# Substitutions in a minibinder against a phenylacetic acid degradation protein

The target was a phenylacetic acid degradation protein from Betaproteobacteria.

Target sequence: MDVSAALVNSINERSSFNRWLGIEVVEVAAGSVSLKIKWREEFGQYSGHLHAGIIGTMIDTACGFSGLTVTTSKFLASNFSVNFLRPAVGDSFVAEAQVIKRGRLQIFTRCDLYSLNGSEKKLVANGDTILCVLPESDWND

Starting binder sequence: HKNLSPSEKKIYKKIKRALINIIKALTKAAGELIDKLDELEANGGDPKEIEKVKKEILALWKIGAAIGLILVNNFDVKYDF

In silico complex, binder last:
């Protein structure tokens, strides 16, 4: 496991929210991250589709982790956008995030979210996030 | 670690600070290389120089990632985004 995968996995495991969701880190490479969750009834909105909040969380988390594959500076998301393309119905869901552009102060990311039903993979949402690199003095932990 | 003696806590804090300062220096150096890369790509720069700068950025990131992993695992540093 290369150092980028180790870093992403360590941060994922330290988040109680990510553990509650059951976020699995599937793949980490330079400029890209794939995350997976399994369907649970608690994630459903009234009609049984994956709740928009969970969709947003998957996209936001995947984009953030993709930033770690291109910088180890601290950063925060400055925006977040989601397009809901199909009903999110599946046994599991995979978020595939990519760094589109790495600037000095901003990292532009995009994520596609897929539903999985057996071997079938359908695009159900996509989104964009801009990650803003924080000032050097923001390491007060 | 919460179970450290006072002298061990002092050393722990010194090491944590040193590692963070290295990350800050790497971030600054990488930022300058990223600006250089952007200028080369926008102005049709030499492909060999572009590739060299990309490799330099990657090398700085590899060092930073190793230090970041140490900070997360051993020094209770959190990445929130």
């Amino acid at each position: 496991m290369d150092v980028s995968a180790a870093l992403v996995n360590s941060i994922n495991e330290r988040s109680s929210f990510n553990r509650w969701l059951g976020i699995e880190v599937v793949e980490v490479a330079a400029g890209s991250v794939s995350l997976k969750i399994k369907w649970r009834e608690e994630f459903g909105q009234y009609s049984g589709h994956l709740h928009a909040g969970i969709i947003g969380t998957m996209i936001d988390t995947a984009c953030g982790f993709s930033g770690l594959t291109v910088t180890t500076s601290k950063f925060l998301a400055s925006n977040f956008s989601v397009n809901f393309l199909r009903p999110a119905v599946g046994d599991s869901f995979v978020a595939e995030a990519q760094v589109i552009k790495r600037g000095r102060l901003q990292i532009f990311t995009r994520c596609d979210l897929y539903s999985l039903n057996g071997s079938e993979k359908k695009l159900v949402a996509n989104g964009d996030t801009i990650l803003c690199v924080l000032p050097e003095s923001d390491w007060n932990d | 670690h919460k179970n450290l003696s006072p002298s061990e806590k002092k050393i722990y804090k010194k090491i944590k600070r040193a590692l963070i300062n290295i990350i800050k220096a790497l971030t600054k150096a990488a930022g300058e290389l990223i600006d250089k890369l952007d200028e080369l790509e926008a102005n049709g720069g030499d492909p060999k120089e572009i590739e060299k700068v990309k490799k330099e950025i990657l090398a700085l990131w590899k060092i930073g990632a190793a230090i970041g992993l140490i900070l997360v695992n051993n020094f209770d540093v959190k990445y929130d985004f």

Binding was never measured; all structures and outcomes below are computed predictions.

(1) Arginine in place of Gly68, in the binder's second helix, tightened the predicted grip on the target. Glycine had only grazed target Leu7. Arginine packed against target Leu7, Thr72 and Trp139 and hydrogen-bonded to the backbone of target Leu68 and Thr71, probably filling vacant space while pairing its polar tip. Nearby, binder Thr27 switched its hydrogen bond from target Ser73 to Thr72. This variant became the incumbent, the design carried forward.

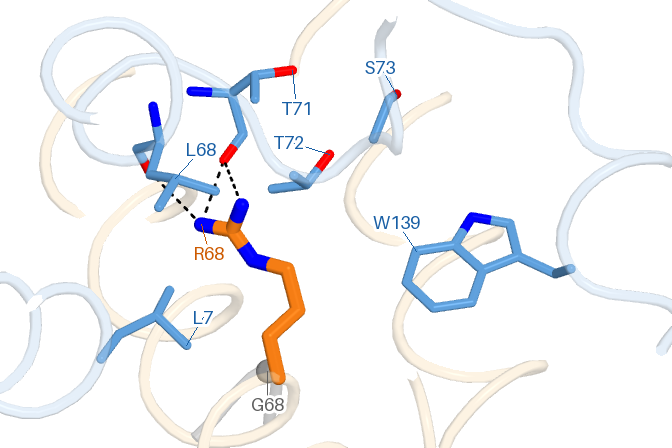
Arginine (orange) in place of Gly68 (gray), with target Leu7, Leu68, Thr71, Thr72 and Trp139 in blue. These views use one predicted model apiece and draw its polar contacts as dashes; the text follows the consensus of the predictions, so the two can differ.

(2) Leucine in place of Lys16 and arginine in place of Ile34, both in the first helix, were predicted to render the binder far less potent than the incumbent. Leu16 lost a marginal contact with target Asp141. Arg34 pressed against target Arg102, which isoleucine had only brushed. Repulsion between the positive charges was a plausible cause, although neither substitution was tested alone.

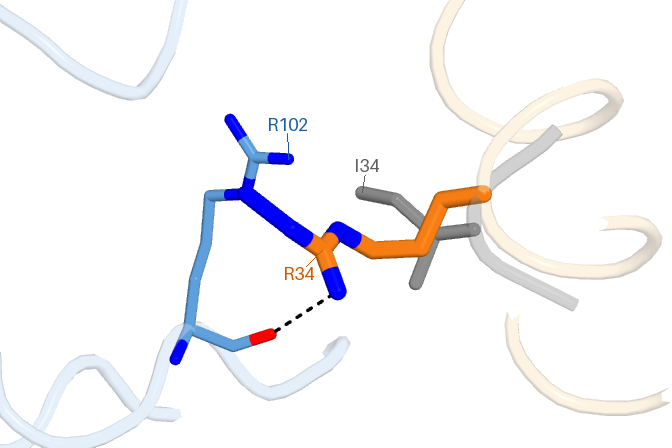
Arginine in place of Ile34, beside target Arg102.

(3) The variant with glycine in place of Lys62 was a weaker predicted binder than the incumbent. Lysine had lightly touched target Asp2 and Val3, and glycine kept only the Val3 contact. So small a change explained little, though glycine may have destabilized the second helix or removed an attraction to Asp2.

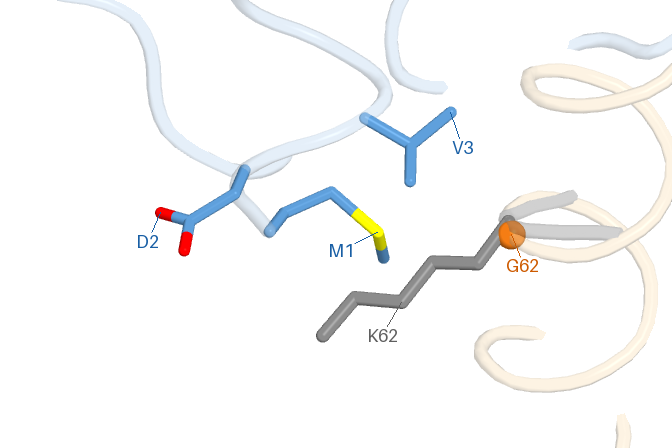
Glycine in place of Lys62, near target Met1, Asp2 and Val3.

(4) The binder with phenylalanine in place of Lys24 and proline in place of Phe81 was modelled as a weaker hit than the incumbent. In the first helix, Phe24 kept the packing on target Glu136 and traded a hydrogen bond to Asn140 for packing on Trp139. At the binder's C terminus, proline retained phenylalanine's contacts with target Gly64, Phe65, Leu68 and Phe75 and added Ile11. The contacts did not explain the decline, but proline's small ring may have filled this hydrophobic pocket less well.

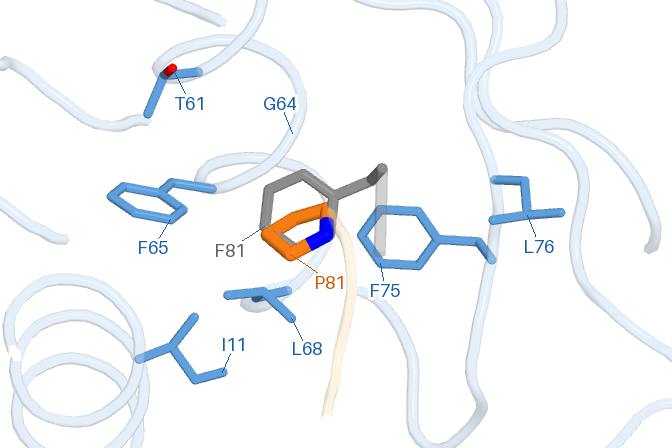
Proline in place of Phe81, among target Ile11, Gly64, Phe65, Leu68 and Phe75.

(5) Serine in place of His1 and lysine in place of Glu39 essentially left predicted binding as it was. Neither the N-terminal position nor the first-helix position contacted the target steadily, before or after, which probably explained why even a charge reversal was tolerated. The incumbent was retained.

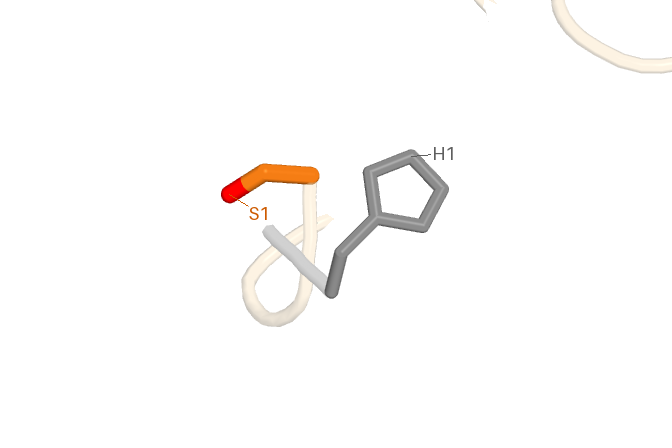
Serine in place of His1, with the old binder laid onto the new pose and no target residue close enough to draw.

(6) With asparagine in place of Phe81, the modelled grip loosened. The binder's terminal residue kept its contact with target Gly64 but lost Phe65, Leu68 and Phe75. This single substitution suggested that a small polar amide was a poor replacement for an aromatic ring among nonpolar side chains.

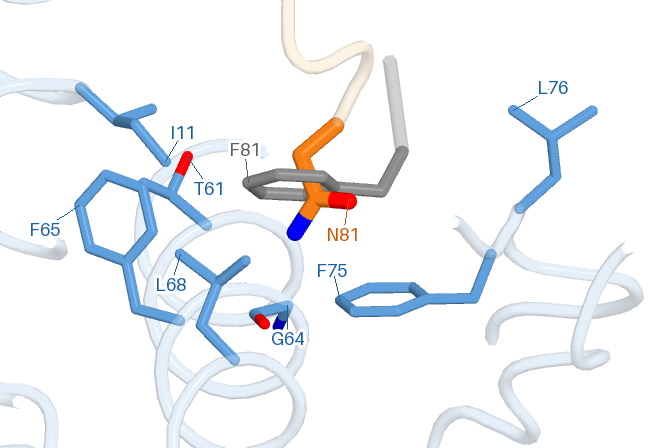
Asparagine in place of Phe81, with target Gly64, Phe65, Leu68 and Phe75.

(7) Tyrosine in place of Arg68 and aspartate in place of Asn73 made the binder far less potent than the incumbent in the prediction. Tyrosine still packed on target Leu7 and Trp139 but lost Thr72 and both backbone hydrogen bonds. Further along the second helix, Asp73 replaced hydrogen bonds to target Ser10 and Arg14 with a salt bridge to Arg14. A poorly fitting rigid ring, the lost bonds or both may have been responsible.

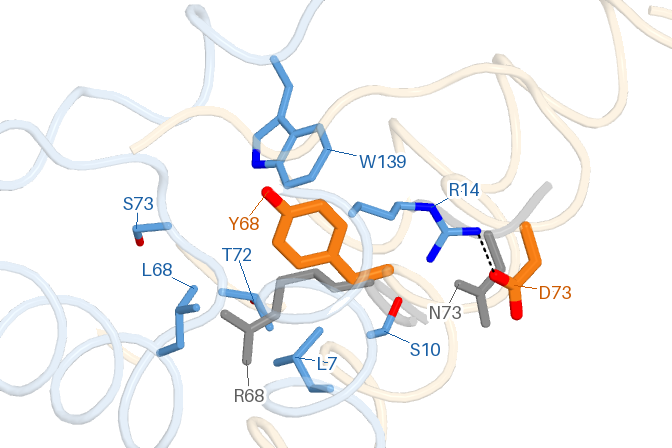
Tyrosine in place of Arg68 and aspartate in place of Asn73, with target Leu7, Ser10, Arg14, Thr72 and Trp139.

(8) The variant with methionine in place of both Ile20 and Arg68 was expected to bind more weakly than the incumbent. Met20, in the first helix, packed on target Trp139 as isoleucine had. Met68 packed on target Leu7 and Thr72, but it lost Trp139 and lacked arginine's hydrogen-bond donors. Those losses may have contributed, though the two substitutions could not be separated.

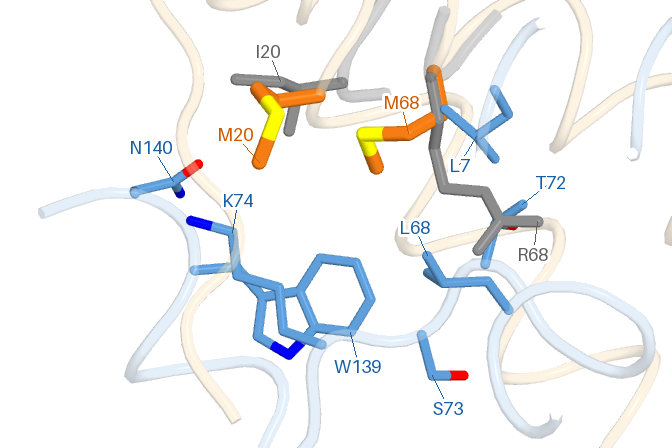
Methionine in place of Arg68 and Ile20, with target Leu7, Thr72 and Trp139.

(9) The binder with valine in place of Ala66 and glutamine in place of Phe81 was a far weaker predicted hit than the incumbent. Valine turned a glancing contact with target Val3 into packing, while glutamine gave up the hydrophobic pocket and only skimmed target Phe65. The resemblance to variant 6 implicated position 81, although β-branched valine may also have suited the second helix poorly.

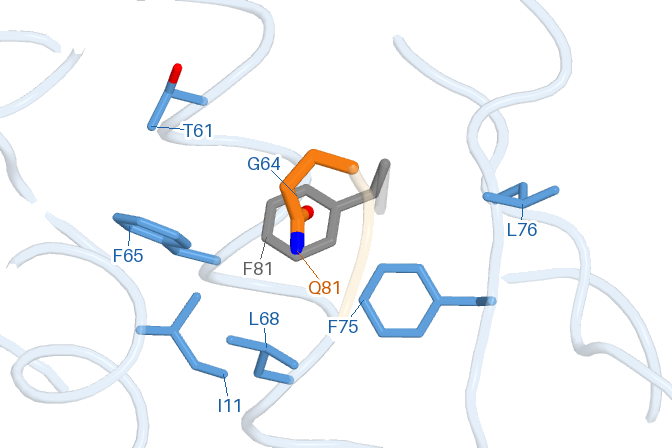
Glutamine in place of Phe81, with target Gly64, Phe65, Leu68 and Phe75.

(10) Leucine in place of Thr27, in the first helix, sharply reduced predicted binding. Threonine's hydrogen bond to target Thr72 gave way to packing on Thr72, Ser73 and Glu136. Binder Trp61 also shifted, losing target Val70 backbone and Arg102 contacts, and binder Ala65 lost its packing on target Val3. A larger, nonpolar residue at this polar site apparently disturbed the seating of both helices.

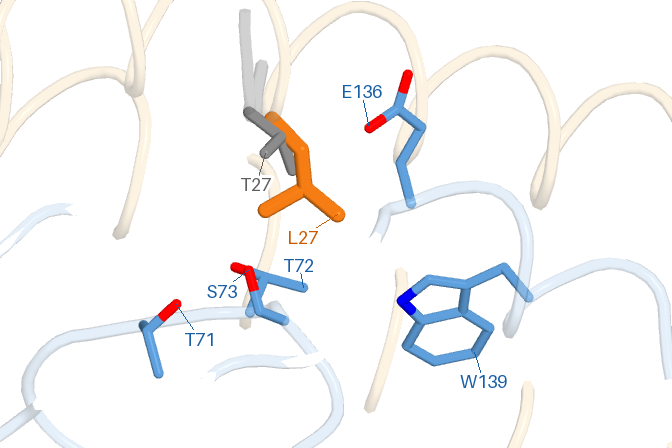
Leucine in place of Thr27, with target Thr72, Ser73 and Glu136.

(11) With arginine in place of Lys24 and alanine in place of Arg68, the computed grip neither tightened nor loosened appreciably. Alanine packed on target Leu7 and Thr72 without arginine's hydrogen bonds. Arg24 hydrogen-bonded to the backbone of target Glu136 and added packing on Trp139, while binder Asp38 gained a salt bridge to target Lys101. These gains may have offset the losses, or a small side chain may have sufficed at position 68. The incumbent stood.

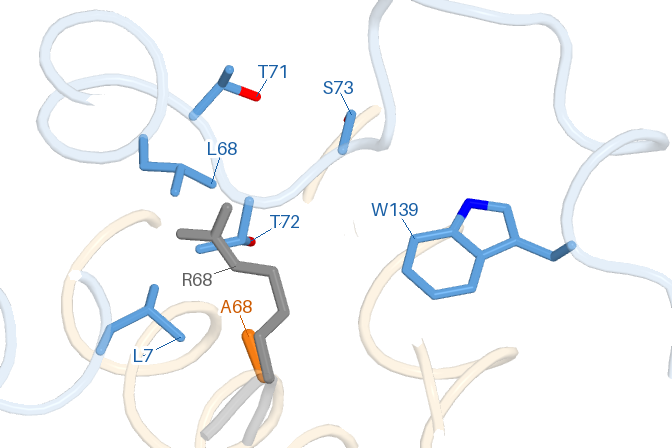
Alanine in place of Arg68, with target Leu7, Leu68, Thr71, Thr72 and Trp139.

(12) Leucine in place of Ala65 was predicted to render the binder far less potent than the incumbent. Alanine had packed on target Val3 from the second helix. The leucine variant could not be placed reliably on the target, so its contacts were uncertain; there may have been too little room for the larger side chain.

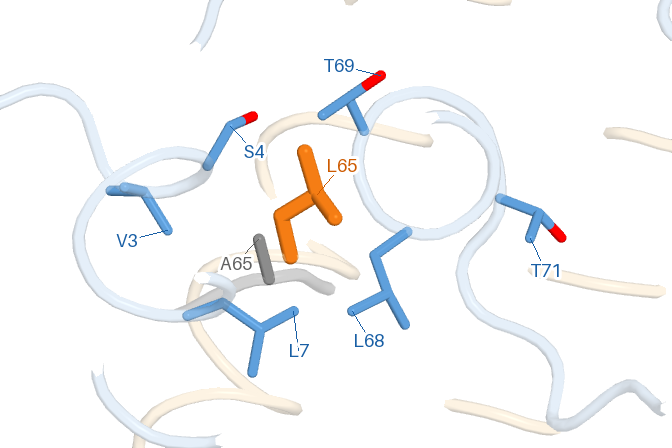
Leucine in place of Ala65, near target Val3, Ser4 and Leu7.

(13) The variant with isoleucine in place of Leu26 and glutamine in place of Trp61 was about equal to the incumbent in predicted binding. Ile26 firmed up a faint contact with target Thr72. Trp61 had packed on target Val70, Thr71 and Arg102 and bonded to the Val70 backbone. Glutamine instead packed on target Thr69 and Val70 and hydrogen-bonded to Ser4 and the backbone of Leu68 and Thr69. Polar contacts may have compensated for the missing ring, but the variant was not adopted.

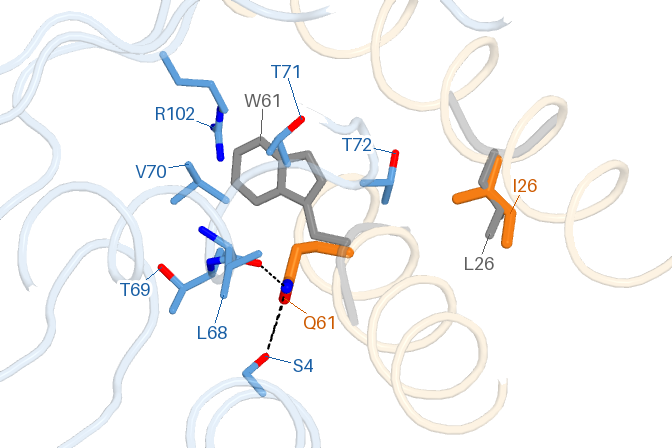
Glutamine in place of Trp61 and isoleucine in place of Leu26, with target Ser4, Thr69, Val70, Thr72 and Arg102.

(14) The binder with tyrosine in place of Glu32 was modelled as a comparable hit to the incumbent, which was kept. Glutamate had only grazed target Arg104, and tyrosine found no stable partner. This first-helix position appeared peripheral to the interface.

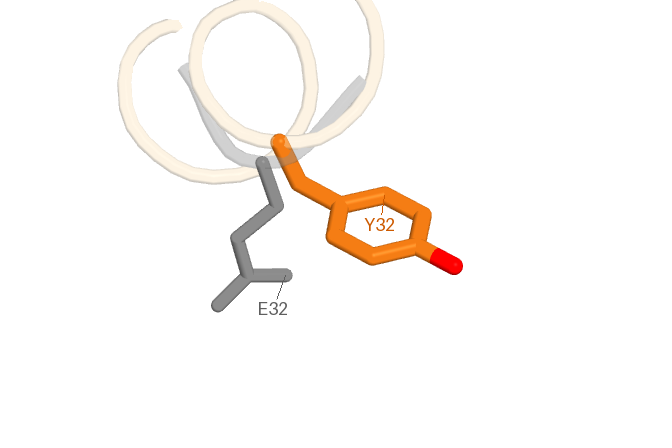
Tyrosine in place of Glu32, with no target residue close enough to draw.

(15) Aspartate in place of Lys24 and tyrosine in place of Trp61 reduced predicted binding. Tyrosine preserved the contacts with target Val70 and Thr71 and hydrogen-bonded to Arg102. Aspartate lost target Glu136 and Asn140 and merely brushed Ser137. A short acidic side chain near Glu136 seemed the likelier liability, though it was not tested alone.

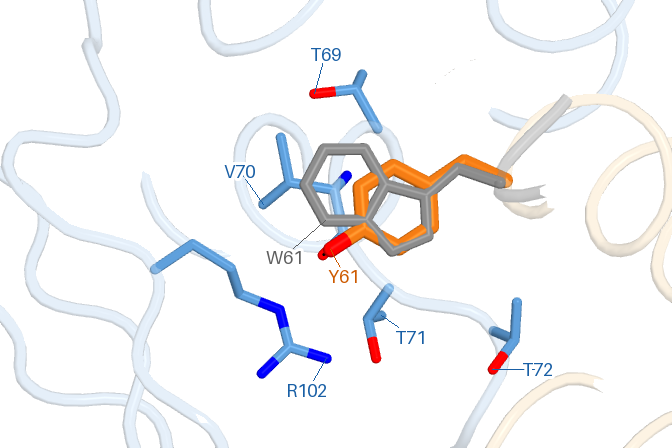
Tyrosine in place of Trp61, with target Val70, Thr71 and Arg102.

(16) With phenylalanine in place of both Lys24 and Tyr79, the predicted grip tightened greatly. Phe24 again packed on target Glu136 and Trp139. In the binder's C-terminal loop, Phe79 kept tyrosine's contact with target Lys74 but left Ile11 and Leu68 for Trp139, so both new rings met the same indole. Binder Ile23 and Leu26 gained packing on target Thr72, and binder Arg17 bonded to the backbone of target Asp141. The aromatic cluster plausibly drove the gain, but Phe24 had appeared in the weaker variant 4 and Phe79 was never tested alone, so neither could be credited separately. This variant became the incumbent.

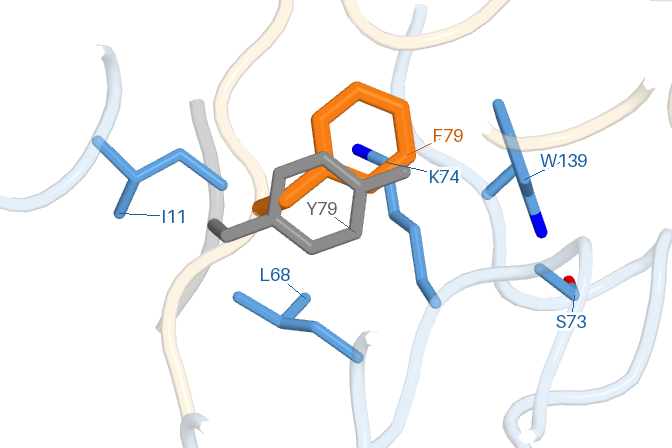
Phenylalanine in place of Tyr79, with target Ile11, Leu68, Lys74 and Trp139.

Variant 16 was the best design overall, carrying Phe24, Arg68 and Phe79. It was predicted to bind far better than the starting design, with a confidently modelled interface.

Final binder sequence: HKNLSPSEKKIYKKIKRALINIIFALTKAAGELIDKLDELEANGGDPKEIEKVKKEILALWKIGAAIRLILVNNFDVKFDF

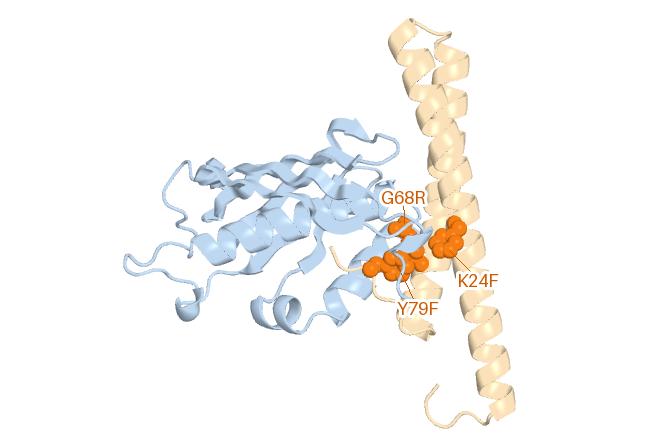
The final complex, with the target in pale blue, the binder in pale orange and side chains that differ from the start as orange spheres.

The predictions favored nonpolar packing at two sites: binder Ile20, Ile23, Phe24 and Phe79 around target Trp139, and binder Phe81 against target Gly64, Phe65 and Phe75. They also favored binder Arg68 reaching the target backbone around Thr71, although alanine was tolerated alongside Arg24. Small residues suited two other binder positions, with Thr27 bonding to target Thr72 and Ala65 resting on target Val3. Position 61 accommodated tryptophan or, with Ile26, glutamine. In the final model, binder Asp35, Asp38 and Lys62 paired with target Arg104, Lys101 and Asp2, and binder Asn73 bonded to target Ser10 and Arg14.

The predictions disfavored leucine at binder positions 27 and 65, glycine at 62 and a polar amide at 81. Less certainly, because these were tested only in pairs, they argued against a positive charge at 34, aspartate at 24 or 73, tyrosine or methionine at 68, and proline at 81.